The site on this GntR family transcriptional regulator from Nocardiopsis poses a problem of mixed chemistry. Its helices and proline-rich loops place charged side chains and backbone carbonyls beside nonpolar surface, so a nanobody must cover the latter without stranding the polar groups. All structures and binding effects described here are inferred by computation, not observed.

Target sequence: MANTPEQPYLKVLNALRSAVDSGSLSPGDKYPSINELVKEHGVAPTTARRALTKLQEAGIAEPRHGIGWFVTVPPPPQATLEERVASLEVEVRELREQLDSRVS

Starting nanobody: QVQLVESGGGLVQPGGSLRLSCAASGSISRRSVMGWYRQAPGKQRELVAHINYNGNTYYADSVKGRFTISRDNAKNTVYLQMNSLKPEDTAVYYCNERRLIGGPNPYLGFPWEDSWGQGTQVTVSS

A model of the two together, with the target as the first chain:
Amino acid sequence: MANTPEQPYLKVLNALRSAVDSGSLSPGDKYPSINELVKEHGVAPTTARRALTKLQEAGIAEPRHGIGWFVTVPPPPQATLEERVASLEVEVRELREQLDSRVS
Amino acid sequence: QVQLVESGGGLVQPGGSLRLSCAASGSISRRSVMGWYRQAPGKQRELVAHINYNGNTYYADSVKGRFTISRDNAKNTVYLQMNSLKPEDTAVYYCNERRLIGGPNPYLGFPWEDSWGQGTQVTVSS
Repeated sequence: MANTPEQPYLKVLNALRSAVDSGSLSPGDKYPSINELVKEHGVAPTTARRALTKLQEAGIAEPRHGIGWFVTVPPPPQATLEERVASLEVEVRELREQLDSRVS
Repeated sequence: QVQLVESGGGLVQPGGSLRLSCAASGSISRRSVMGWYRQAPGKQRELVAHINYNGNTYYADSVKGRFTISRDNAKNTVYLQMNSLKPEDTAVYYCNERRLIGGPNPYLGFPWEDSWGQGTQVTVSS
């Protein structure tokens, strides 16, 4: 097995992941600033930014220009045409059943 | 899942105001994001604003400075105050709860479960 030391940004990355997993950081919350991460973890600013970029690649962080980094809240999916058709088919079936029960 | 009921829509003149309410039938999750979305005829549903449990807010650029999202945790209710309304704000407005149901996945991101209200019509016209 290769003797590969853990990279400094992985230390920051894992700490932020743990905060999100535990609920200490919730979707829509602001991550610690680059400055705060530098102080807290003893890393270079570029290292802290790299960790946030890795979280962004995983879909759980996003930058907001001039404000900072936030736990991602993506928009909900649009209902697909297939999902809309399925829902309408259920409604039609239910209406037909109501009409059939009236005939009896 | 909670049931969401919107109210407060209606017809209003340009420059007017409306306040939308979204009442939840049960407790809103501490790990959820409450939001308002809108859909105009022939357009895709778009985000208007959202607010998380901690009160952090986000607004679409088209509504910043005119709309304010807020929440009342005691009433399990989320509000959208809409001021300086324009004809282009005409749409059906939907309340949404995006509930986080697990931890992040490095390949798939967060697992979300969505609840939607029935929608309330807002019409801005002379």

Numbering runs sequentially along each chain, without an antibody scheme. Residues belong to the nanobody unless assigned to the target.

## Candidate 1

Arg98Lys, in CDR3, comes out behind the starting design in the prediction. Arginine hydrogen-bonds to the backbone of target Pro74 and rests against target Pro76. The variant cannot be placed reliably, but lysine may bring charge to these prolines without arginine's flat, hydrogen-bonding tip.

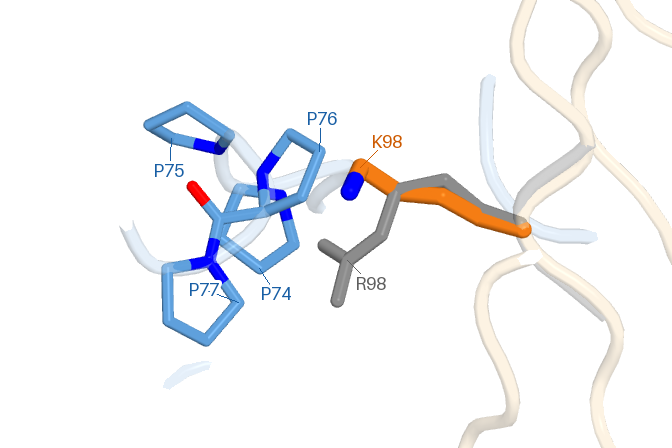
Arg98Lys near target Pro74 to Pro77, with the old side chain gray, the new one orange and the target blue. Only one of the repeated predictions is pictured each time, with dashes for its possible hydrogen bonds; the description keeps to bonds found in a majority of the models.

## Candidate 2

Val33Trp in CDR1, with Phe110Met and Trp112Gly in CDR3, is predicted to destabilize the complex severely. The original residues cover nonpolar target surface: Val33 meets Pro27 and Val73, Phe110 meets Val20, Ile60 and Val71, and Trp112 meets Pro27 and Pro74. No dependable arrangement emerges; crowding at 33 and the loss of both CDR3 aromatics could each contribute.

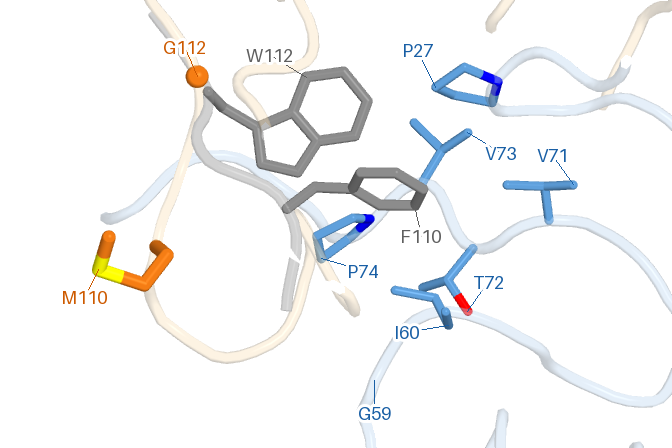
Phe110Met and Trp112Gly near target Pro27, Ile60 and Pro74.

## Candidate 3

Asn56Gly in CDR2, with Leu100Gly and Phe110Leu in CDR3, falls far behind in the prediction. Asn56 hydrogen-bonds to target Asp29 and Leu100 lies against target Pro27. Glycine can supply neither side-chain contact, and leucine is smaller than Phe110. With the binding mode unresolved, these losses cannot be separated.

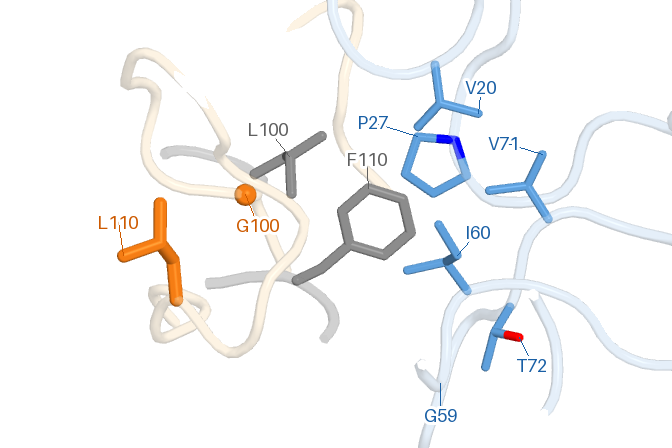
Phe110Leu and Leu100Gly near target Val20, Pro27 and Ile60.

## Candidate 4

Asn52Tyr in CDR2, with Gly109Asp and Phe110Tyr in CDR3, is predicted to be very harmful. Asn52 bonds to the target's Pro27 backbone and Asp29, a geometry tyrosine is unlikely to copy. Gly109 grazes target Ala58 and Ile60, which offer aspartate no countercharge, and Phe110 gains a hydroxyl. No convincing complex is available to identify the cause.

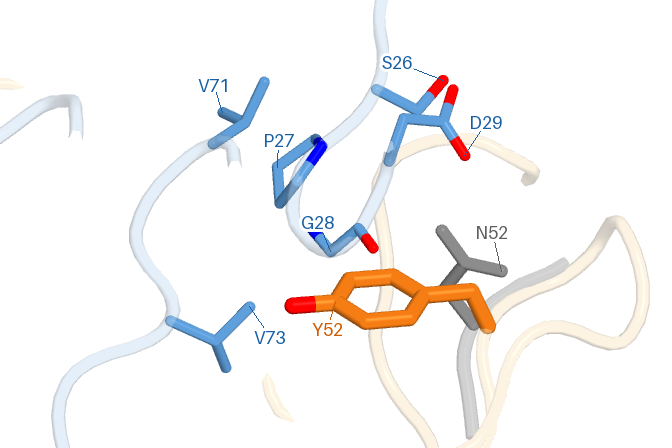
Asn52Tyr near target Pro27 and Asp29.

## Candidate 5

Pro106Leu, in CDR3, is predicted to be harmless but no improvement. Proline only brushes target Arg17 and Ala58, whereas leucine lies against both and reaches target Leu13 and Lys54. Arg31 also gains a salt bridge and a backbone hydrogen bond with target Asp21. The contacts do not explain the lack of benefit, and the edit is dropped.

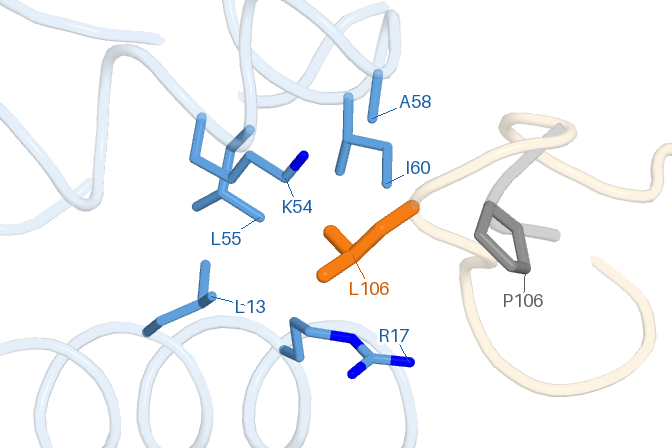
Pro106Leu near target Leu13, Arg17, Lys54 and Ala58.

## Candidate 6

Arg31Val in CDR1 and Pro104Ser in CDR3 together come out behind in the prediction. Valine cannot make Arg31's hydrogen bond to the backbone of target Val20. Pro104 nestles against target Val20, Asp21 and Ile60 while its backbone bonds to target Arg17; serine offers less nonpolar surface and rigidity. Either loss could matter, as the variant's placement is uncertain.

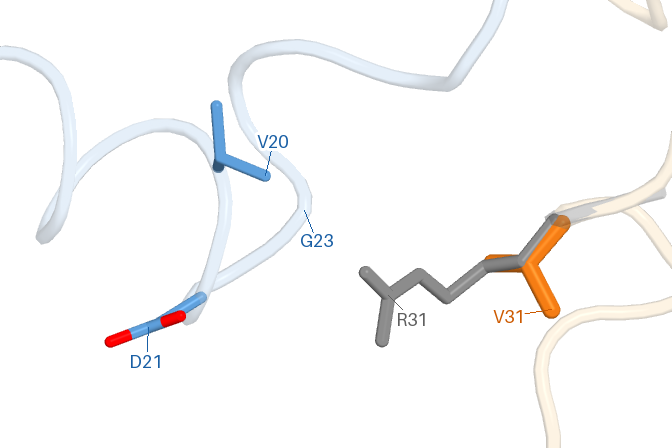
Arg31Val near target Val20, Asp21 and Gly23.

## Candidate 7

Val33Trp in CDR1, paired with His50Val in CDR2, is predicted to destabilize the complex greatly. Both original residues touch target Val73. Tryptophan may overfill that space, or valine at 50 may fall short of it, but no reliable structure distinguishes the two.

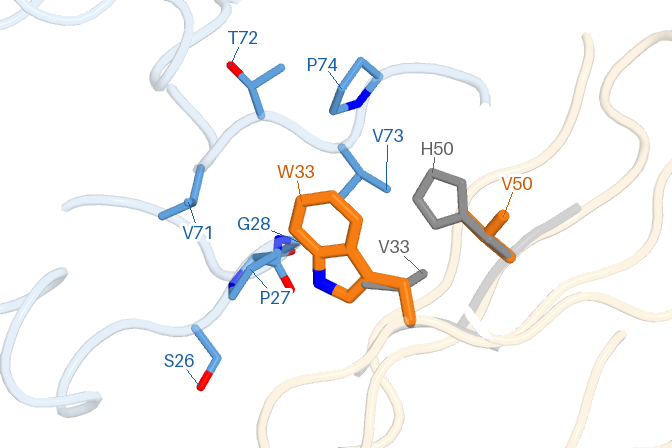
Val33Trp and His50Val near target Pro27 and Val73.

## Candidate 8

Asp114Arg, in CDR3, is predicted to be harmful. Aspartate skims target Pro76 and Pro77, while arginine finds no lasting partner. The nanobody shifts, and Phe110 loses contact with target Val71, suggesting that a peripheral charge reversal can disturb packing elsewhere.

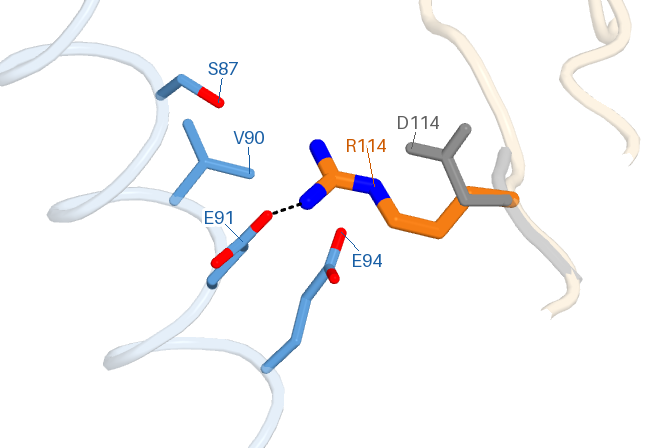
Asp114Arg with target Ser87, Val90, Glu91 and Glu94, the old binder overlaid on the new pose.

## Candidate 9

Asn52Glu in CDR2 with Arg98Asp in CDR3 comes out far behind in the prediction. Neither carboxylate can donate the original hydrogen bonds, from Asn52 to target Pro27 and Asp29 or from Arg98 to target Pro74. Glutamate may also repel target Asp29, although no trustworthy complex shows this.

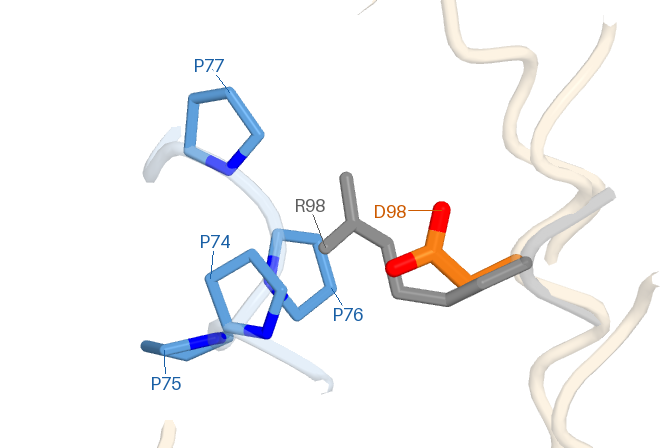
Arg98Asp near target Pro74 to Pro77.

## Candidate 10

Asn54Tyr and Tyr58Arg in CDR2, with Gly109Glu in CDR3, are predicted to be strongly destabilizing. Asn54 hydrogen-bonds to target Asp29, and Tyr58 leans on target Arg64. The variant's orientation is unresolved, but the edits plausibly break that bond, oppose two arginines and put charge beside target Ala58 and Ile60. The starting design remains the best design so far.

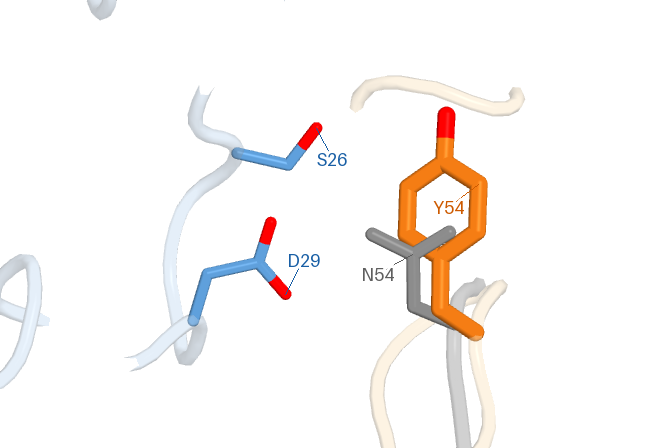
Asn54Tyr near target Ser26 and Asp29.

## Candidate 11

Phe110Tyr alone, in CDR3, comes out ahead in the prediction and becomes the best design so far. The ring trades target Val20 and Val71 for Ala58 while keeping Ile60. Arg31 gains a salt bridge to target Asp21, and Pro104 leaves target Ile60. Tyrosine may suit this border between nonpolar and charged surface, so candidate 4 probably suffers from its other edits.

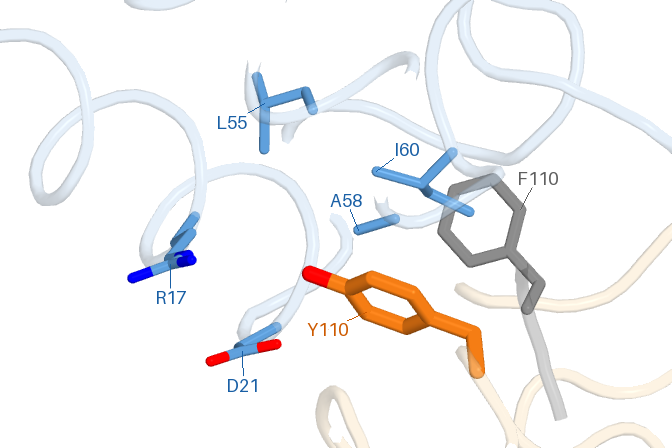
Phe110Tyr near target Arg17, Asp21, Ala58 and Ile60.

## Candidate 12

Asn54Tyr alone, in CDR2, is predicted to be very harmful to the Tyr110 design. No credible complex remains once the amide that bonds to target Asp29 is replaced. This position probably needs a compact hydrogen-bond donor, and the edit could by itself account for candidate 10.

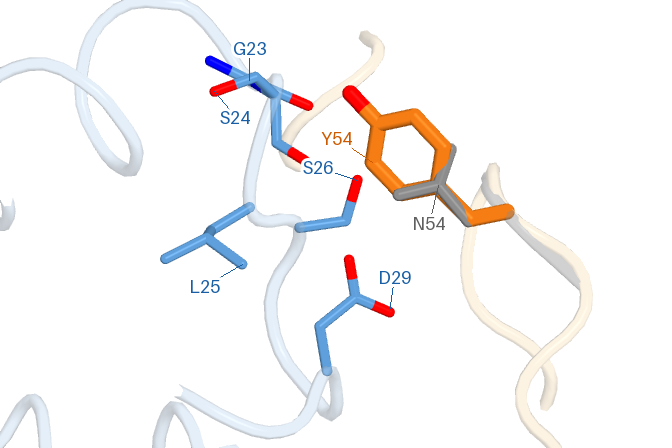
Asn54Tyr near target Ser24, Ser26 and Asp29.

## Candidate 13

Val33Met in CDR1, with Arg98Met and Gly102Leu in CDR3, is predicted to stabilize the complex, and all three are carried forward. Met33 retains target Pro27 and Val73 and adds Pro74. Met98 gives up arginine's backbone bonds to target Pro74 and Pro75 and its contact with Pro76, but still touches Pro74. Leu102 reaches target Asp21, where glycine had no stable contact.

Elsewhere, Tyr37 meets target Pro77, Asn54 bonds to the backbone of target Ser24 and Tyr110 bonds to target Arg17. Arg31 loses its bonds to target Val20 and Asp21, and His50 leaves target Val73. Flexible nonpolar chains may suit the prolines, though no single edit can take credit. Arg98's hydrogen bonds are evidently dispensable in this setting.

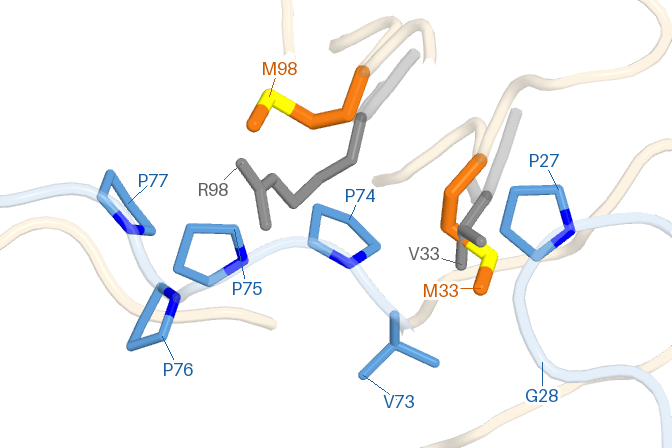
Val33Met and Arg98Met near target Pro27, Val73 and Pro74.

## Candidate 14

Leu100Phe and Gly109Ser, both in CDR3, come out behind the best design so far in the prediction. Leucine now touches target Ile60, and phenylalanine adds target Pro27, Val71 and Thr72. Serine, like glycine, only grazes target Ala58, while Asn54 gains a bond to the backbone of target Gly23. These contacts leave the setback unexplained; loop strain is one possibility.

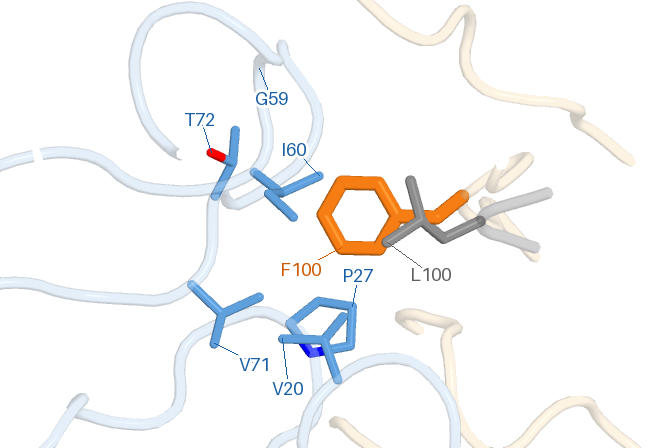
Leu100Phe near target Pro27, Ile60, Val71 and Thr72.

## Candidate 15

Tyr107Asp and Asp114Glu, both in CDR3, are predicted to be helpful and are kept. Neither original residue holds a persistent target contact in the preceding best design. Asp107 forms a salt bridge with target Arg17, while Glu114 just reaches target Pro77. The charge pair is the likelier source of the gain, although it is not tested alone.

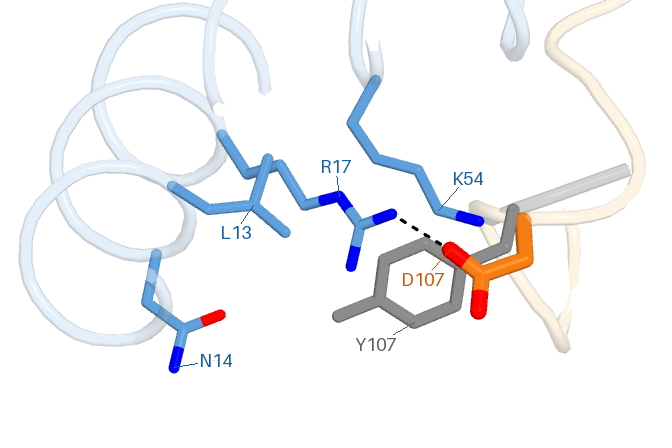
Tyr107Asp near target Leu13, Asn14, Arg17 and Lys54.

## Candidate 16

Gly103Glu, in CDR3, comes out about level in the prediction and is not kept. Neither residue engages the target consistently, so the added carboxylate probably remains in solvent.

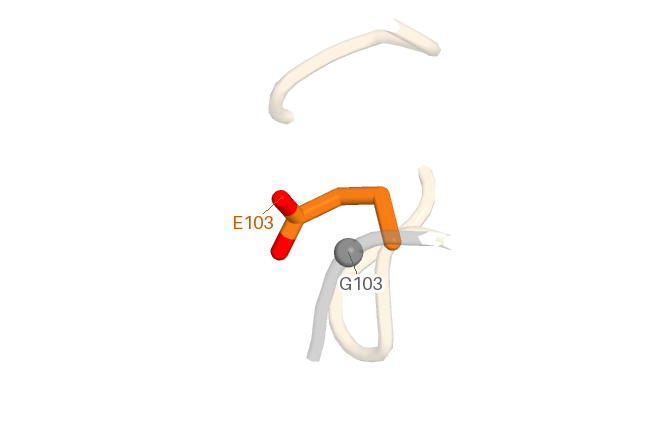
Gly103Glu, with no target residue close enough to be drawn.

## What the target asks of a binder

The best design overall is candidate 15, carrying Val33Met, Arg98Met, Gly102Leu, Tyr107Asp, Phe110Tyr and Asp114Glu. It comes out far ahead of the start in the prediction, with moderate confidence in its interface.

Final nanobody: QVQLVESGGGLVQPGGSLRLSCAASGSISRRSMMGWYRQAPGKQRELVAHINYNGNTYYADSVKGRFTISRDNAKNTVYLQMNSLKPEDTAVYYCNEMRLILGPNPDLGYPWEESWGQGTQVTVSS

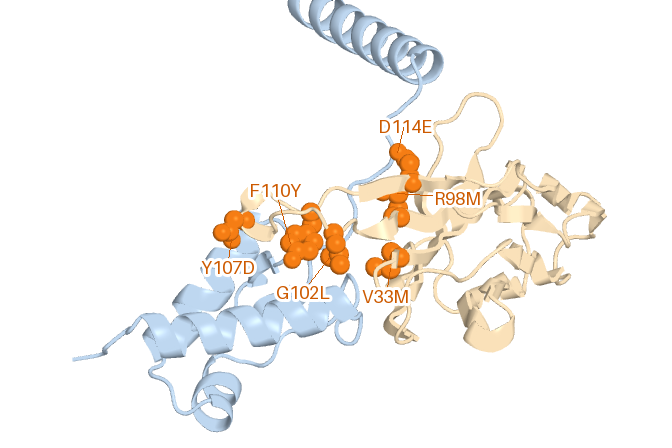
The final complex, with the target pale blue, the binder pale orange and side chains that differ from the start as orange spheres.

The predictions favor compact hydrogen-bond donors around target Asp29, supplied by Asn52, Asn54 and Asn56, with the clearest evidence at 54. They favor nonpolar cover from Met33, Met98 and Trp112 over the target patch of Pro27, Val73 and Pro74, with framework Tyr37 and Trp116 against target Pro77. At 110 they prefer tyrosine, which in the final model covers target Ala58 and Ile60 and bonds to target Asp21. Leu100 shares target Ile60, Arg31 and Leu102 meet target Asp21, and an acid at 107 complements target Arg17.

The predictions disfavor tyrosine at 54, lysine at 98 and arginine at 114. Tryptophan at 33, bulk or acid at 52, acids at 109 and glycine in place of contacting side chains are also suspect, though tested only in combination. Extra contacts alone, as at 100 and 106, do not ensure stronger predicted binding.